# Substitutions in a nanobody directed against DivK

The surface covered by the nanobody lay across two helices and the adjoining loops of DivK, a bacterial polar-differentiation response regulator. It combined methionine, valine and alanine side chains with acidic and basic ones. Every structure described here, and every rise or fall in standing, was estimated by computation and not measured.

Target sequence: MRILIAEDHPDNREMLTRRLERRGYEVRCAENGAEAVDMAKESLPDLILMDISMPVMSGIEATKMLRQTPDTSAVKIVALTAHAMESARRECMEAGCDDFATKPVDFAGLIALIEKHAPVANRNV

Starting nanobody sequence: EVQLVESGGGLVQPGRSLTLSCAASGFTVSTSFMGWYRQAPGKQRELVAAIYQDLQAYIDSVRGRFTISRDNAKNSIYLQMNSLRPEDTALYYCARASRVSGSEGAQTYWGQGTQVTVSS

Co-folded model of the target and the binder:
């Protein structure tokens, strides 16, 4: 299963990458929303972990752009947000995210979200 | 030095159209993640439309009415606003996302804004 992580914080990006790779996921990283859009267009991932708590013109804009681009419009996007409030969840869903997780990331919970949105044939065991 | 200059705002009646312009200097718009944002009095600044390379995106409330575009020769982006409504009344900003490390959010470059007022 191919995962694209869009996260601007290098420690979070490195930690998530290593832990997901240990579980057999194929991981690529983007440092911002523009890079995430570029990488998704070049090679469509099965799922994107999109950090939408990054500043303006990042996760929210990238999500809307992916949804309004035919080649990427159906890609699974799970938002990573620092905000657990219902307003943050609504913003993620309005931008086009399929689900969300709060930071700091509970890895077991994150794996459950990834597998929830994976096609059964692509799931890691 | 990065500069963004918005123009084209004004007072119009509901149902009319306006075209906003944003002239950029100090960087190339064709390779940048660019957007139009708006801020109504007492509200947070919100995205309206974004353009990156050949891709565009809009918020739901303007999709079908507004069109973002780019002219690479003039290093400018535009917002065509059709079927304007009173709720579109706001100060409209052009912006580019900064990639400067450690200050990405604080270094988003903004213009001074152009006022759009839609009133009968």

Residues were numbered sequentially along each chain, without an antibody scheme. Each round was built on, and compared with, the best design so far, called the reference. All substitutions were in the binder.

## Round 1: I59→W

I59 in CDR2 had no assignable contacts, because the starting design could not be placed reliably on DivK. The tryptophan variant scored above the start and became the reference. W59 lay against target K64, suggesting that its broad ring offered a useful surface to the lysine's aliphatic stem.

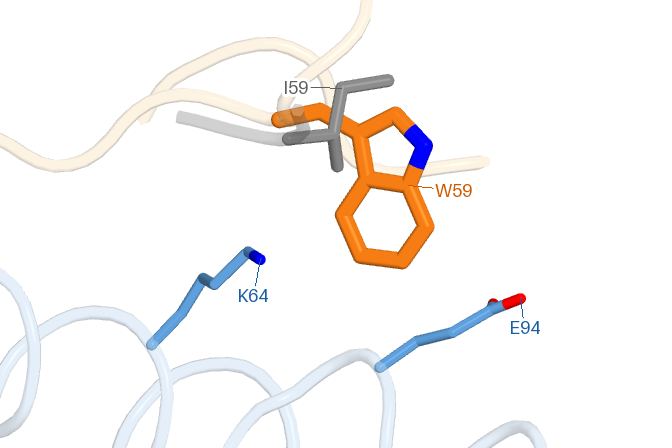
I59→W near target K64 and E94, with the old side chain gray, the new one orange and target residues blue. Throughout, dashed lines are the polar contacts of just the one model drawn; the discussion ignores those that don't recur across predictions.

## Round 2: A57→F

A57 in CDR2, which rested against target K64 and M65, was enlarged to phenylalanine. This design scored far below the reference and had no dependable placement. The ring may have been too bulky for the binder's orientation at this stage.

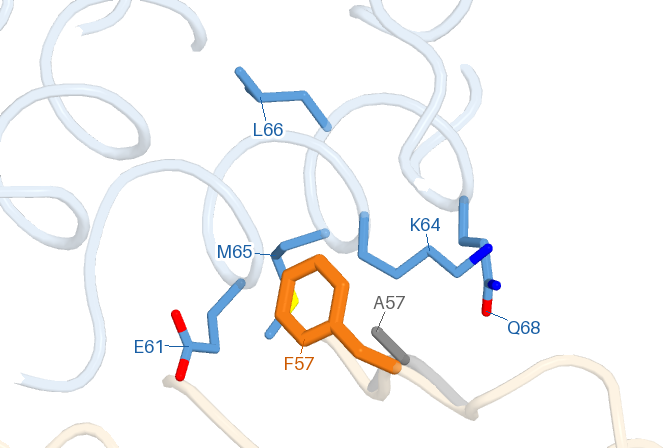
A57→F superimposed on the reference pose, with target E61, K64, M65, L66 and Q68.

## Round 3: Y52→K/R99→V/A106→I

Y52 in CDR2 contacted target A34, V37, D38 and M65 and hydrogen-bonded to D38. In CDR3, R99 grazed target N32 and A34, and A106 grazed target V56. Together the substitutions scored far below the reference, leaving the binding mode unresolved. Loss of the tyrosine's packing was a plausible cause, although it could not be separated from the CDR3 changes.

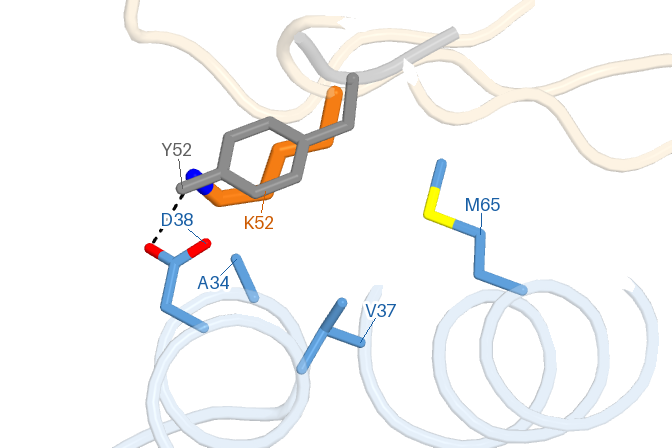
Y52→K beside target A34, V37, D38 and M65.

## Round 4: Y52→L/A57→F/V100→G

Y52 again began against target A34, V37, D38 and M65, and A57 against target K64 and M65, while V100 in CDR3 had no consistent partner. The combination scored far above the reference and was carried forward.

The binder shifted on DivK. L52 met target V37 and D38, F57 spread across target M57, E61, K64 and M65, and the G100 backbone hydrogen-bonded to target E35. In the framework, Y37 exchanged its hydrogen bond to target E61 for one to the backbone of target V56, and L47 reached target M57. Binder F33 left target E61, binder Y58 lost its backbone hydrogen bond to target Q68, and binder D54 approached the similarly charged target D71.

Since A57→F alone had been harmful, the smaller leucine, the flexible glycine or both probably allowed an orientation that accommodated the ring. The gain could be assigned only to the combination.

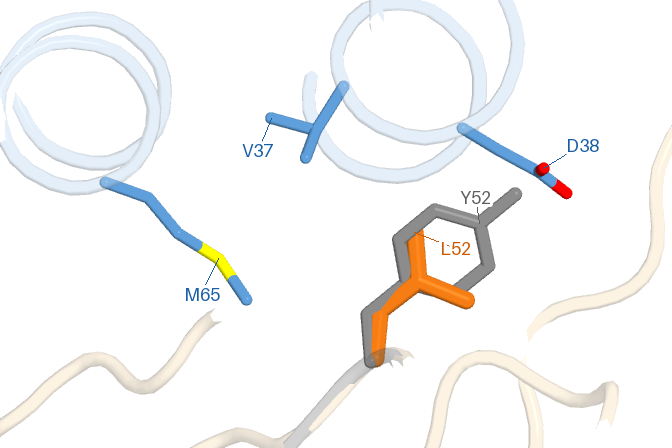
Y52→L with target V37, D38 and M65, the previous binder superimposed on the new pose.

## Round 5: R99→H

R99 now lay along target E35 and D38 and formed a salt bridge with E42, despite the nearby positive charge of target R28. With histidine, the design scored far below the reference, and no trustworthy complex emerged. Shorter and mostly uncharged, histidine was probably a poor partner for this acidic patch.

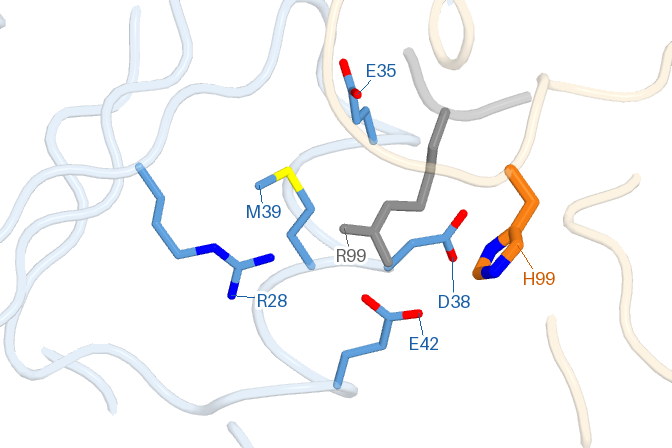
R99→H among target R28, E35, D38, M39 and E42.

## Round 6: L55→Q

L55 in CDR2 sat against target M65 and T69. The glutamine variant scored far below the reference, and its position on DivK was uncertain. A polar amide presumably could not replace leucine's nonpolar packing against the methionine.

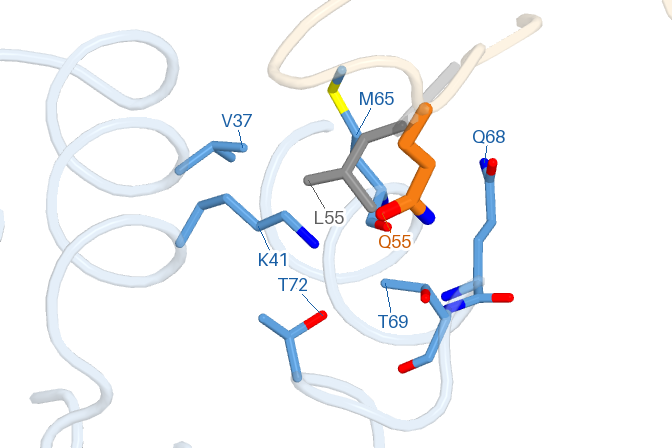
L55→Q overlaid on the reference pose, with target V37, K41, M65, Q68, T69 and T72.

## Round 7: R99→P

Proline replaced the CDR3 arginine that ran past target E35 and D38 to E42. The result scored far below the reference and lacked a well-defined pose. Proline could not supply the salt bridge, and its constrained backbone may also have distorted the loop.

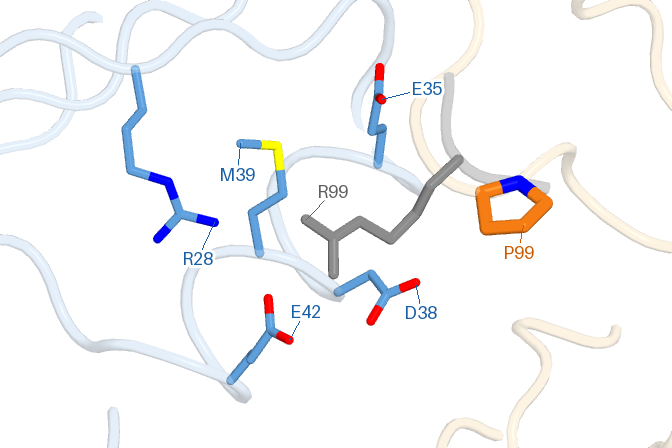
R99→P placed on the reference pose, with target R28, E35, D38, M39 and E42.

## Round 8: W59→I

W59, which by now only brushed target E61, was returned to isoleucine. The reversion scored above the reference and replaced it. I59 made no persistent contact, but binder F33 gained packing with target V37, binder A50 with target M65, and binder R99 with target M39. Having lost its lysine partner, the tryptophan may have become bulk that hindered a closer fit elsewhere.

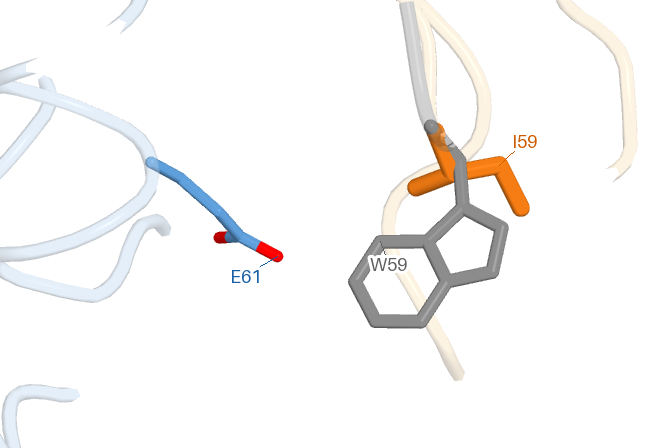
W59→I next to target E61.

## Round 9: A106→H

A106 in CDR3 touched target E31 and hydrogen-bonded to it through the backbone. Histidine here scored below the reference.

H106 lay against target E35 instead. Binder S98 gained contact with target A34, and both S98 and the G100 backbone hydrogen-bonded to target D38. In CDR2, however, A50 left target M65, D54 moved away from target D71, and Q56 lost its backbone hydrogen bond to target Q68. The larger residue seemed to rearrange CDR3 at the expense of CDR2.

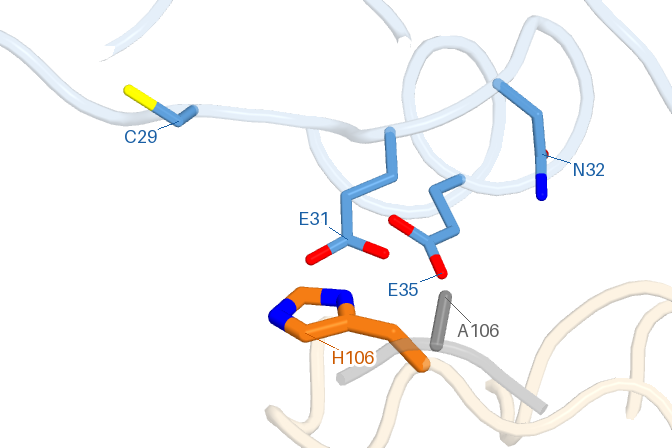
A106→H with target C29, E31, N32 and E35.

## Round 10: R99→D

R99, in contact with target E35, D38 and M39 and paired with E42, was changed to aspartate. The charge reversal scored far below the reference and yielded no credible pose. Repulsion from the target's carboxylates was a likely contributor, together with the loss of reach.

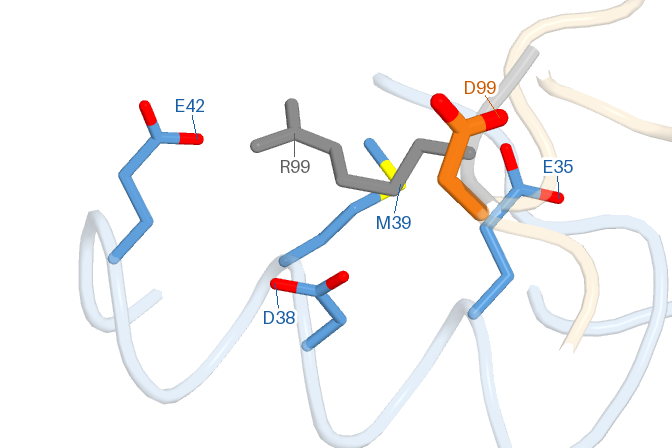
R99→D superimposed on the reference pose, with target E35, D38, M39 and E42.

## Round 11: A50→F/D54→H/R99→H

In CDR2, A50 touched target M65, and D54 formed a salt bridge with target K41 near D71. R99 retained its pairing with target E42. The triple variant scored far below the reference and could not be positioned with confidence. R99→H had been enough for a large drop in round 5, so little could be inferred about the CDR2 substitutions.

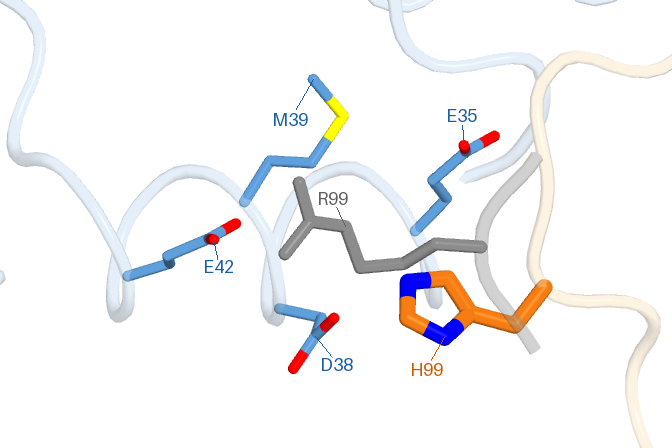
R99→H beside target E35, D38, M39 and E42.

## Round 12: R99→F

Phenylalanine took the place of the arginine spanning target E35, D38, M39 and E42. It scored far below the reference, with no settled binding mode. A large hydrophobic side chain apparently could not stand in for a flexible, charged one.

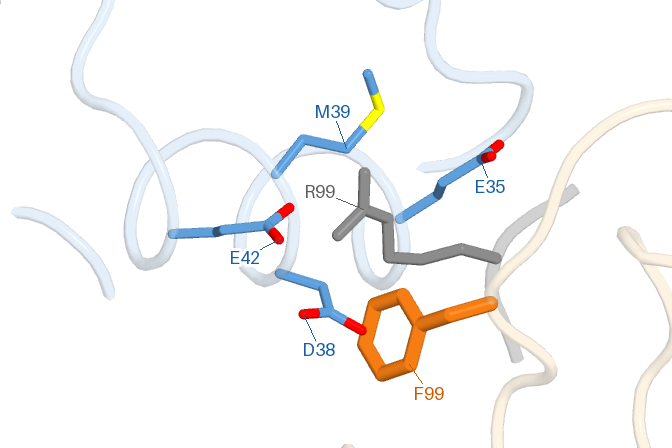
R99→F overlaid on the reference pose, with target E35, D38, M39 and E42.

## Round 13: R99→Y

The same arginine, with its salt bridge to target E42, was exchanged for tyrosine. This variant also scored far below the reference and had no reliable placement. A ring bearing a hydrogen-bond donor was therefore insufficient, consistent with a need for positive charge at the end of a long chain.

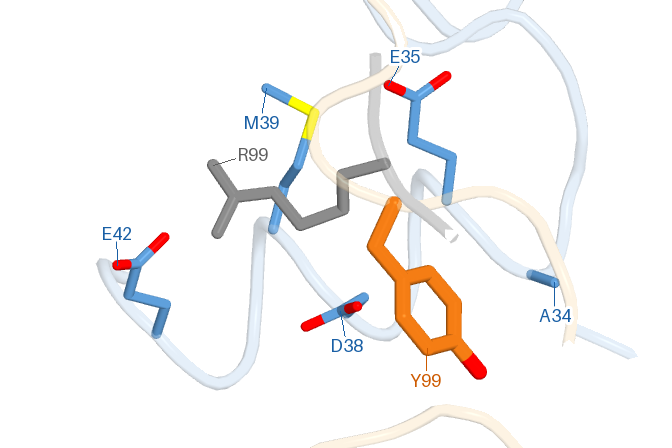
R99→Y placed on the reference pose, with target A34, E35, D38, M39 and E42.

## Round 14: L52→Y/L55→T/A106→S

L52 contacted target V37, D38 and K41, L55 contacted target M65 and T69, and A106 lay against target E31. The hydroxyl-bearing replacements together scored far below the reference, and the interface was left undefined. Tyrosine may have clashed in the shifted orientation, and threonine, like glutamine earlier, may have been too polar at position 55. Neither effect was isolated.

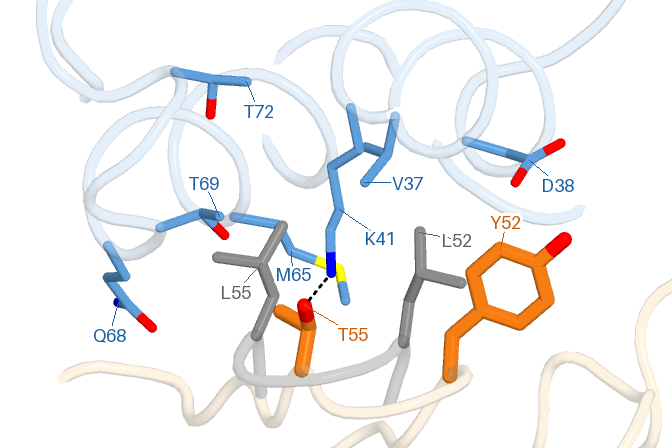
L52→Y/L55→T with target V37, D38, K41, M65, Q68, T69 and T72.

## Round 15: F57→A

F57, which covered target M57, E61, K64 and M65, was cut back to alanine. Without the ring, the design scored far below the reference and lost its defined pose. This reversed the preference seen in round 2, suggesting that the interface had come to depend on phenylalanine once the surrounding sequence accommodated it.

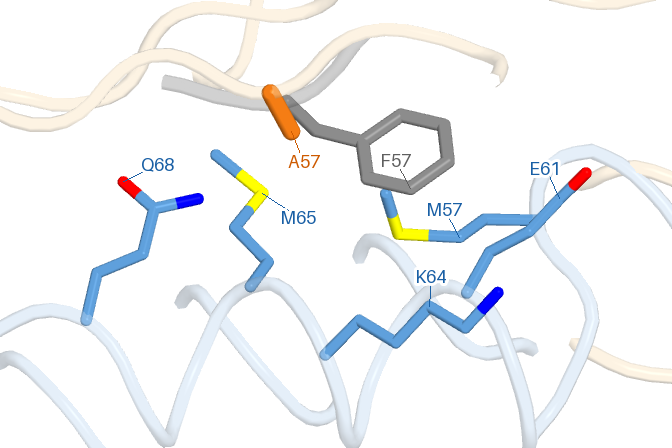
F57→A superimposed on the reference pose, with target M57, E61, K64, M65 and Q68.

## The design carrying Y52→L/A57→F/V100→G

The best design overall came from round 8. It scored far above the start and had a confidently predicted interface.

Final sequence: EVQLVESGGGLVQPGRSLTLSCAASGFTVSTSFMGWYRQAPGKQRELVAAILQDLQFYIDSVRGRFTISRDNAKNSIYLQMNSLRPEDTALYYCARASRGSGSEGAQTYWGQGTQVTVSS

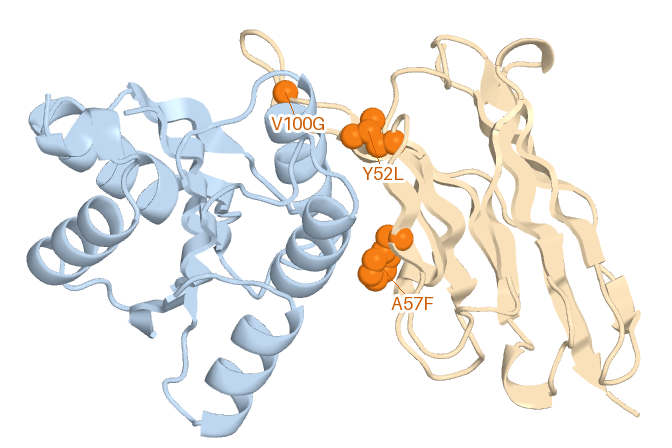
The whole final complex, with DivK pale blue, the nanobody pale orange and side chains differing from the start as orange spheres.

The predictions favored hydrophobic CDR2 side chains over target V37, M57 and M65: leucine at binder position 55, and phenylalanine at 57 in the company of L52 and G100. At the acidic patch of target E35, D38 and E42, they favored arginine at binder position 99 over every replacement tried. The modelled interface also included a salt bridge from binder D54 to target K41 and packing by binder F33, Y37, L47 and A50, none of them tested alone.

In this orientation, the predictions disfavored neutral or acidic residues at binder position 99, polarity at 55 and truncation at 57. They also preferred alanine to histidine at 106, and isoleucine to tryptophan at 59, where the larger residue had helped only in the starting sequence.